The target was a DUF86 domain-containing protein from Oceanospirillales: MTDVELAIIDQFIVRFSKLQDAMGAKLFPNVLALTQEHGDLPTFIDKVNKLEKIGAIESASAWLRLREMRNQFAHDYPDDPEIQAGLLNKAYGMADDLLDCLSHIKVFSEPYRAM

The starting design was a 94-residue minibinder: MDFFETEDFKEFLKIVKGKKSLDDEDFEKMWELAKKNPLLKLFYYQVYLTYKVYSLLGFLNGKKPTLNYVLYQVVLGESEESRKRFKEYFKEVN

Computed backbone of the complex, before any changes:
């Protein structure tokens, strides 16, 4: 891949990471509020664990692994087509996993808003 | 060829031109263009993921995002050149 093409992969990871941060800062608190969950959940991990407990996401550990996968995308990619193809496939898989998570949250949330 | 100058990318942007929001049919058309182009596929996922997150947030808090806001979120952190091209292509989206 050219340097421009590798930069597009980097941009995807940056955007994906920012989107996960927005989910943690904005989406997750709104989901927790649906269940009248208030009080101080001091860490991001506490919020994710609570979301699993109430059934809004399927797996806190899967979500946390997905968030940590962004760390596998270094700024210095090996010039190896097989490794680069693997990075693309990993990025596609991350996107699919996040979409599955969002779908589950939507299904969980619908009864609270359908009233 | 520069990703932003490819015919596939230009055709992808035409789907969103003049729209206030995107429905499932719009995203199906975008996917059909994107699925065979590895970098356009990533860009498709950027748009789709961003749209889904903010739409779900809007569903929960009653404030639906505009398409322009979603597309702006997608371009944050891109190069200055990419931002200029993106602004040109999306001037007429709203």
């Amino acid at each position: 891949m050219t340097d421009v093409e590798l930069a597009i992969i980097d941009q995807f990871i940056v955007r994906f990471s920012k989107l996960q941060d927005a989910m943690g800062a904005k989406l997750f608190p709104n989901v927790l509020a649906l269940t009248q969950e208030h009080g101080d959940l001091p860490t991001f991990i506490d919020k994710v664990n609570k979301l699993e407990k109430i059934g809004a996401i399927e797996s806190a550990s899967a979500w946390l692994r997905l968030r940590e996968m962004r760390n596998q995308f270094a700024h210095d990619y090996p010039d190896d087509p097989e490794i680069q193809a693997g990075l693309l496939n990993k990025a596609y898989g991350m996107a699919d996993d996040l979409l599955d998570c969002l779908s589950h949250i939507k299904v969980f949330s619908e009864p609270y808003r359908a009233m | 060829m520069d990703f932003f100058e490819t015919e596939d990318f230009k055709e992808f942007l035409k789907i969103v031109k003049g729209k206030k929001s995107l429905d499932d049919e719009d995203f199906e058309k975008m996917w059909e263009l994107a699925k065979k182009n590895p970098l356009l596929k990533l860009f498709y996922y950027q748009v789709y993921l961003t749209y889904k997150v903010y739409s779900l947030l809007g569903f929960l808090n009653g404030k639906k995002p505009t398409l322009n806001y979603v597309l702006y979120q997608v371009v944050l952190g891109e190069s200055e050149e990419s931002r200029k091209r993106f602004k040109e292509y999306f001037k007429e989206v709203n």

The site was a helical surface of the target with a long hydrophobic stretch, including I8, I9, F12, F16, L19, M23, L27, Y92, L99 and L102, bordered by charged residues such as R15 and D96. The binder laid its third helix along this stretch, from P38 to L60, while its fourth helix and the following loop approached target Q11 and R15. All structures and binding effects described here are computed predictions, not experimental observations.

Each candidate carried one replacement in the binder and was compared with the baseline, the best design up to that point.

## Candidate 1: W31->K

The W31->K variant was predicted to bind no differently from the baseline. Position 31, in the binder's second helix, made no steady contact with the target as either tryptophan or lysine, which probably explains why so different a side chain was tolerated. The starting design remained the baseline.

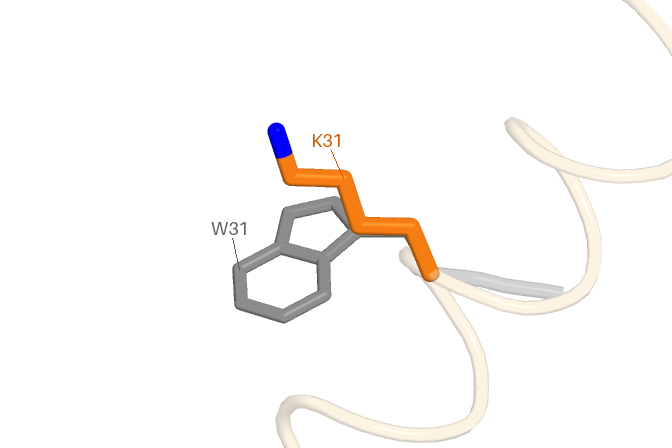
W31->K, with no target residue near enough to draw; in the close-ups the old side chain is gray, the new one orange and target residues blue. Dashes in these pictures mark polar contacts in a single prediction; some don't hold up in repeat predictions, and the text doesn't count them.

## Candidate 2: Q73->E

Q73->E was expected to bind about as tightly as the baseline. In the fourth helix, Q73 had hydrogen-bonded to target R15 through its backbone. The glutamate made no steady contact, but binder E78 formed a salt bridge with R15, so one polar interaction may have offset the other. The replacement was not kept.

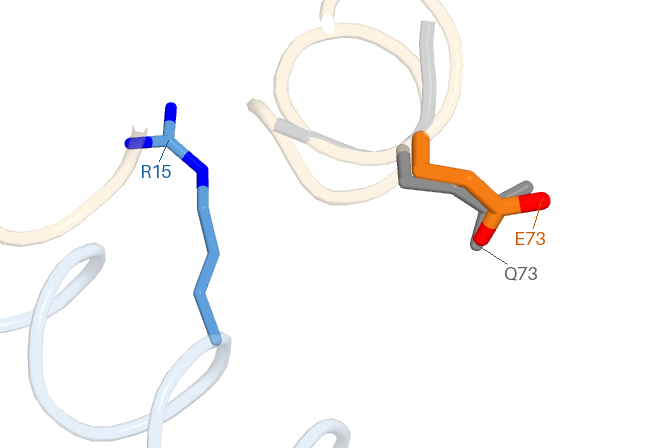
Q73->E, shown with target R15.

## Candidate 3: Y48->H

What Y48->H did to predicted binding was essentially nothing. This third-helix position rested against target L99 with either ring, suggesting that the full bulk of tyrosine was unnecessary. Target R15 again traded the backbone of binder Q73 for a salt bridge with E78. Tyrosine was retained.

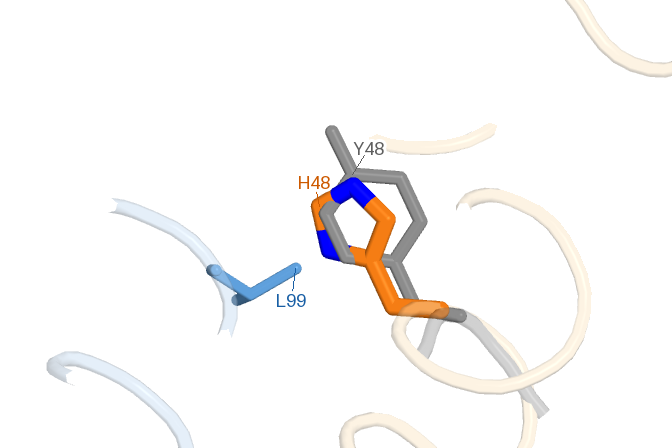
Y48->H, shown with target L99.

## Candidate 4: L60->E

In a word, the prediction for L60->E was neutral. At the far end of the interface helix, L60 had lain against target N30, V31 and L34. Glutamate gave up these contacts, and binder L56 exchanged target I105 for L102. The hydrophobic contact at this edge apparently contributed little, and the baseline stood.

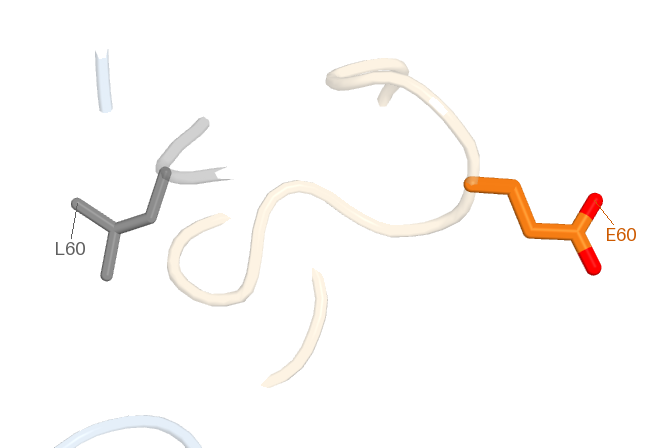
L60->E, with the old binder laid onto the new pose and no target residue close enough to draw.

## Candidate 5: Y48->I

The computed outcome for Y48->I was a wash. Isoleucine met target L99 just as tyrosine and histidine had. The contact thus seemed to accept either a ring or a branched aliphatic group, with no clear preference. The replacement was set aside.

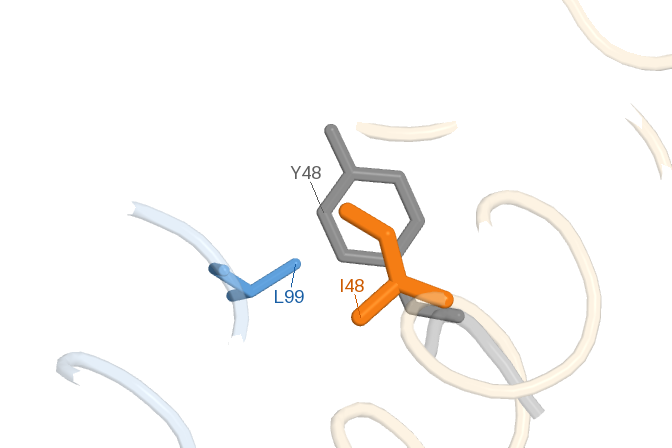
Y48->I, shown with target L99.

## Candidate 6: T50->A

With T50->A, the binder was predicted to hold the target more tightly. Both threonine and alanine only grazed target L19 from the third helix, and the gains appeared elsewhere. Binder Q46 formed a hydrogen bond to target R15, E78 formed a salt bridge with it, and F4 reached target I8, although the backbone bond from Q73 to R15 was lost.

Alanine is smaller than threonine and favors helices more strongly, so it may have let the helix settle into a better position. This candidate became the baseline.

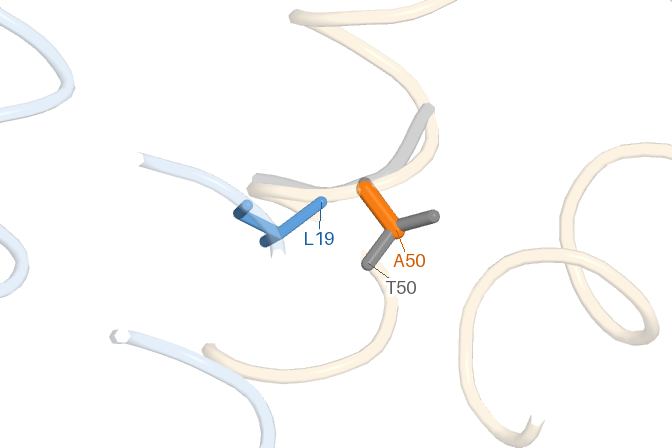
T50->A, shown with target L19.

## Candidate 7: S82->V

The S82->V variant was a weaker binder than the new baseline in the prediction. S82, in the fifth helix, had lightly brushed target Q11 and R15, whereas valine made no steady contact. R15 gained a bond to the backbone of binder V74 but lost its hydrogen bond with Q46 and its packing with F86. A branched, nonpolar group may have disturbed this polar corner. Serine stayed.

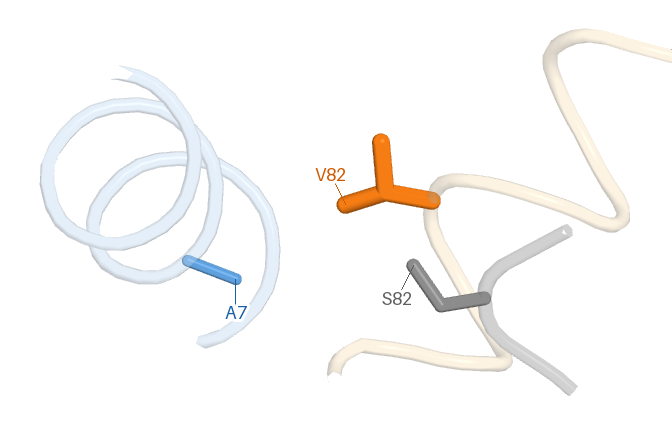
S82->V, shown with target A7 and with the old binder laid onto the new pose.

## Candidate 8: D2->H

One would expect D2->H to bind just as tightly as the baseline. In the binder's N-terminal loop, both aspartate and histidine made only glancing contact with target V4. Removing the negative charge altered no other contacts, and the replacement was not adopted.

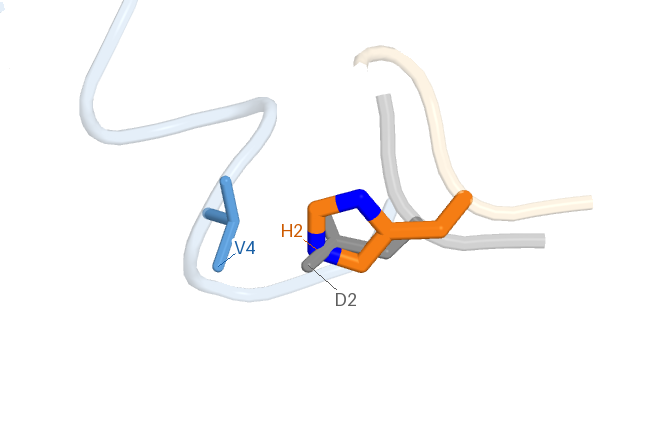
D2->H, shown with target V4.

## Candidate 9: L76->F

The effect of L76->F was to reduce predicted binding. In the baseline, the backbone of this loop residue hydrogen-bonded to target K18. Phenylalanine lost that bond and only skimmed target Q11 and R15, and the bond between binder Q46 and R15 also disappeared. Since the original contact came from the backbone, the larger ring probably acted by shifting the loop. Leucine was kept.

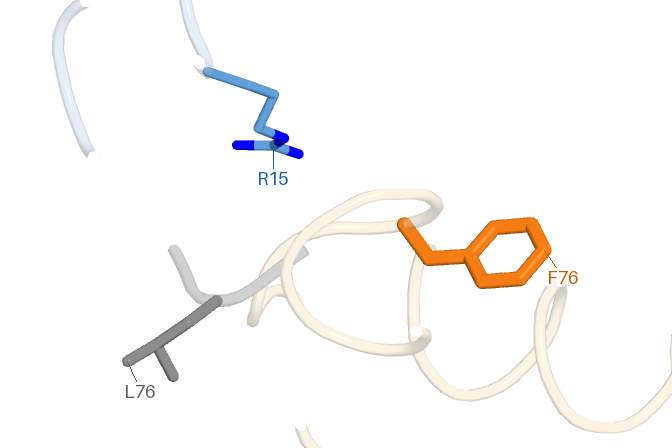
L76->F, shown with target R15 and with the old binder laid onto the new pose.

## Candidate 10: Q73->F

Summed up in a word, the prediction for Q73->F was worse. In this baseline Q73 lay at the fringe of target K26, and phenylalanine was similarly marginal near R15. Contacts were lost at both ends of the site: binder F4 with target I8, L57 with N30, and L60 with V31. As glutamate had been tolerated earlier, a bulky hydrophobic ring may have been the difficulty, though the local contacts did not show why. The baseline was unchanged.

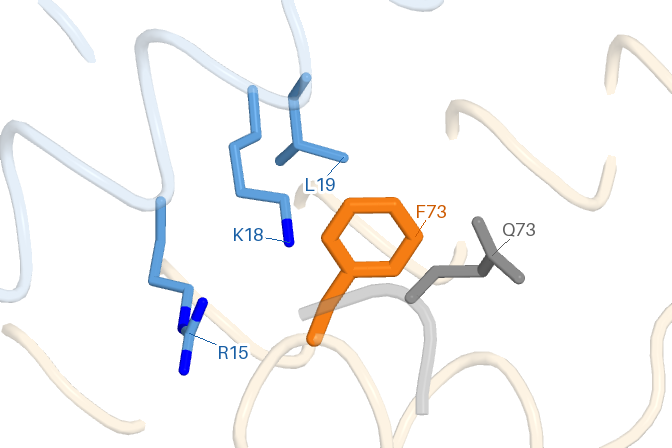
Q73->F, shown with target R15, K18 and L19 and with the old binder laid onto the new pose.

## Candidate 11: Q46->A

The modelled binding outcome for Q46->A was a loss. From the third helix, Q46 had both leaned on target R15 and hydrogen-bonded to it. Alanine has no polar group and scarcely reached target F12, R15 or L19. A new backbone bond from binder V74 to R15 apparently did not compensate, and glutamine was retained.

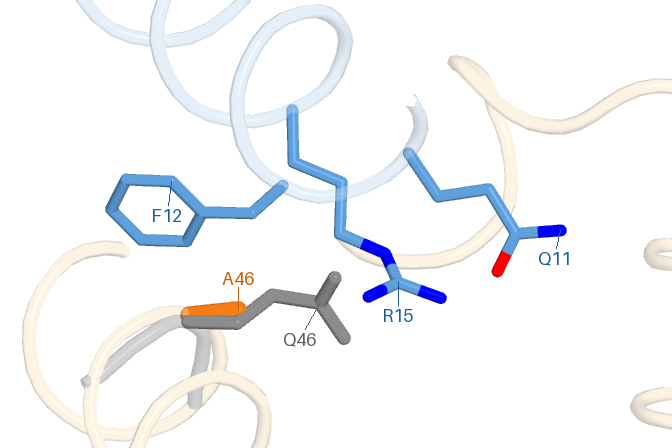
Q46->A, shown with target Q11, F12 and R15.

## Candidate 12: L42->E

With L42->E, predicted binding was far looser than in the baseline. L42, early in the third helix, had nestled among target I9, F12, L88 and Y92. Glutamate touched I8 and F12 and formed a salt bridge with R15, but lost the rest of that pocket. Binder F3 and F4 also left target I8, and the backbone of P38 lost its bond to Y92.

A carboxylate is costly to remove from water, and the salt bridge probably could not repay both that cost and the lost hydrophobic packing. The candidate was discarded.

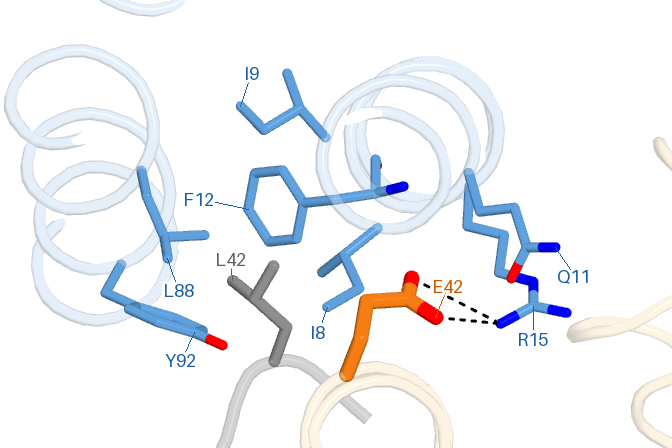
L42->E, shown with target I8, I9, Q11, F12, R15, L88 and Y92.

## Candidate 13: Q46->M

The Q46->M variant was computed to be a weaker binder than the baseline. Methionine lay against target Q11, F12 and R15 but lacked glutamine's hydrogen bond. R15 bonded instead to the backbone of binder Q73, V74 and L76, and parted from F86. Filling the space was apparently not enough without the amide, so the baseline stood.

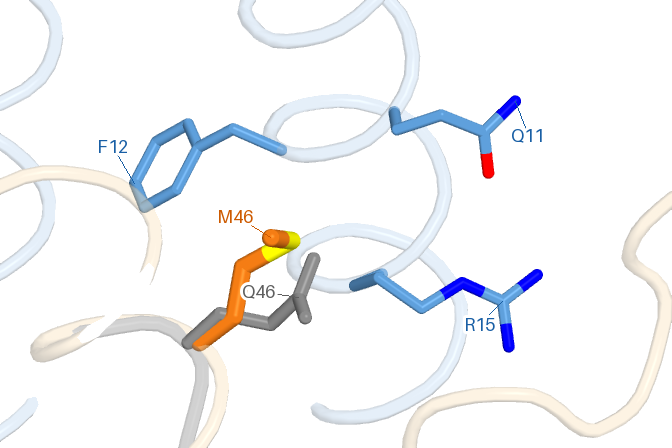
Q46->M, shown with target Q11, F12 and R15.

## Candidate 14: A50->I

A50->I was expected to bind more weakly than the baseline. Isoleucine pressed against target L19, which alanine had only grazed, while binder L57 lost contact with target N30. Both threonine and isoleucine branch at the beta carbon, and both fared worse than alanine, suggesting that bulk here hindered the seating of the helix. Alanine remained.

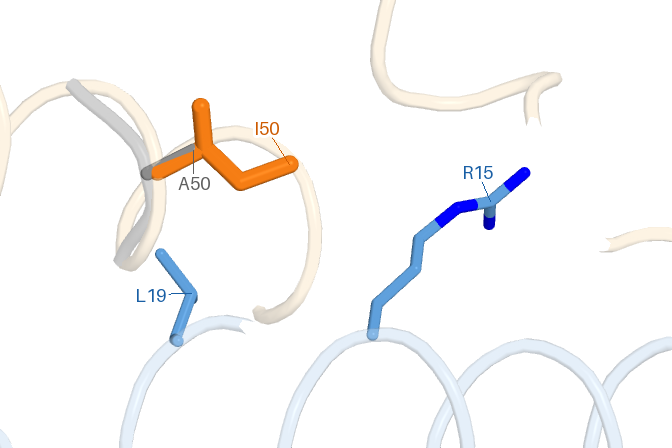
A50->I, shown with target R15 and L19.

## Candidate 15: Q46->H

What Q46->H did to predicted binding was weaken it. Histidine can form hydrogen bonds, but here it rested on target F12 and made none with R15, which bonded to the backbone of binder V75. Alanine, methionine and histidine had all lost the same side-chain bond, pointing to glutamine's flexible reach and amide as the useful combination. The replacement was dropped.

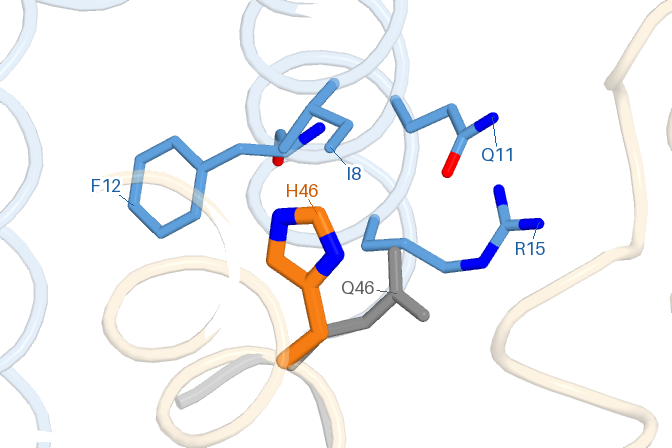
Q46->H, shown with target I8, Q11, F12 and R15.

## Candidate 16: V53->A

The one-word verdict on V53->A was neutral, as modelled. Midway along the interface, alanine kept valine's contacts with target L19, M23 and L102. Binder Y54 newly reached L19 and L56 reached L102, so neighbors may have made up for the smaller side chain. Valine was retained.

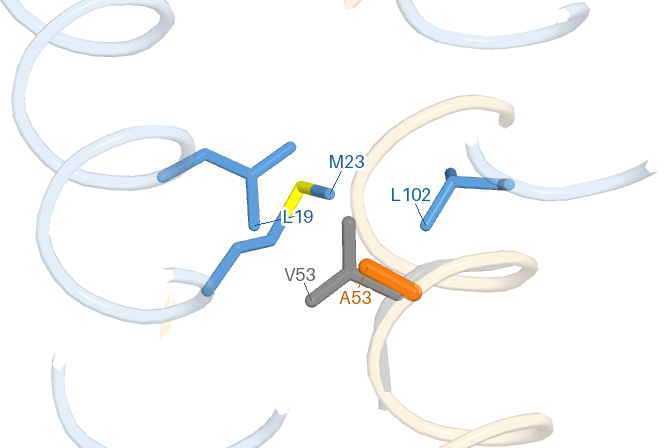
V53->A, shown with target L19, M23 and L102.

## Candidate 17: L39->Y

The predicted outcome for L39->Y was a gain. Near the start of the third helix, L39 had touched target E5 and I8. Tyrosine kept both and extended to I9 and L88, while binder L42 also reached I8. Binder F4 lost I8 and Y45 lost L99, but the broader ring probably more than compensated by covering the hydrophobic patch beside L42. This candidate became the baseline.

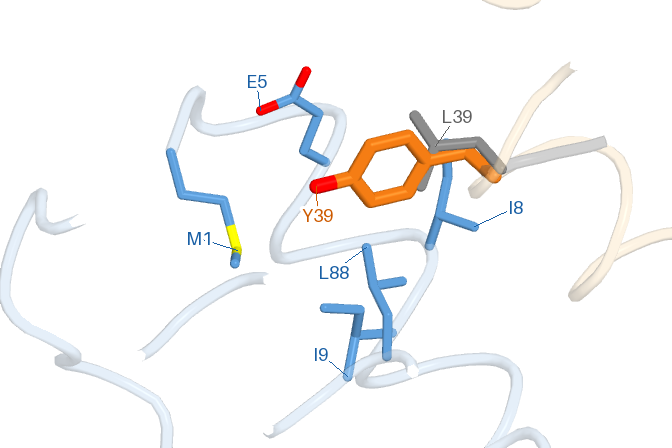
L39->Y, shown with target M1, E5, I8, I9 and L88.

## The resulting design

The best design combined T50->A + L39->Y. It was predicted to bind far better than the starting design, with a confidently modelled interface.

Its sequence was: MDFFETEDFKEFLKIVKGKKSLDDEDFEKMWELAKKNPYLKLFYYQVYLAYKVYSLLGFLNGKKPTLNYVLYQVVLGESEESRKRFKEYFKEVN

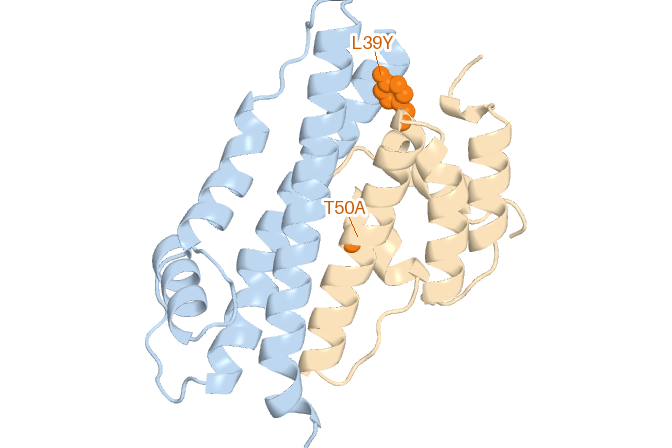
The final complex, with the target pale blue, the binder pale orange and the side chains that differ from the start as orange spheres.

The predictions favored a binder whose third helix carried the interface. Position 42 called for a hydrophobic side chain such as leucine in the pocket of target I9, F12, L88 and Y92, with a broad tyrosine at 39 covering the adjoining surface. Glutamine was preferred at 46, where it bonded to target R15, and a small alanine at 50, facing L19. Binder Y45, L49, L56, L57 and F59 supplied further packing but were never varied, and E78 paired with target R15 and K18. Positions 2, 31, 48, 53 and 60 tolerated the replacements tried.

The predictions disfavored a negative charge at 42 above all, followed by loss of the amide at 46, beta-branched residues at 50, and bulkier hydrophobic groups at 73, 76 and 82, near the target's R15 and K18.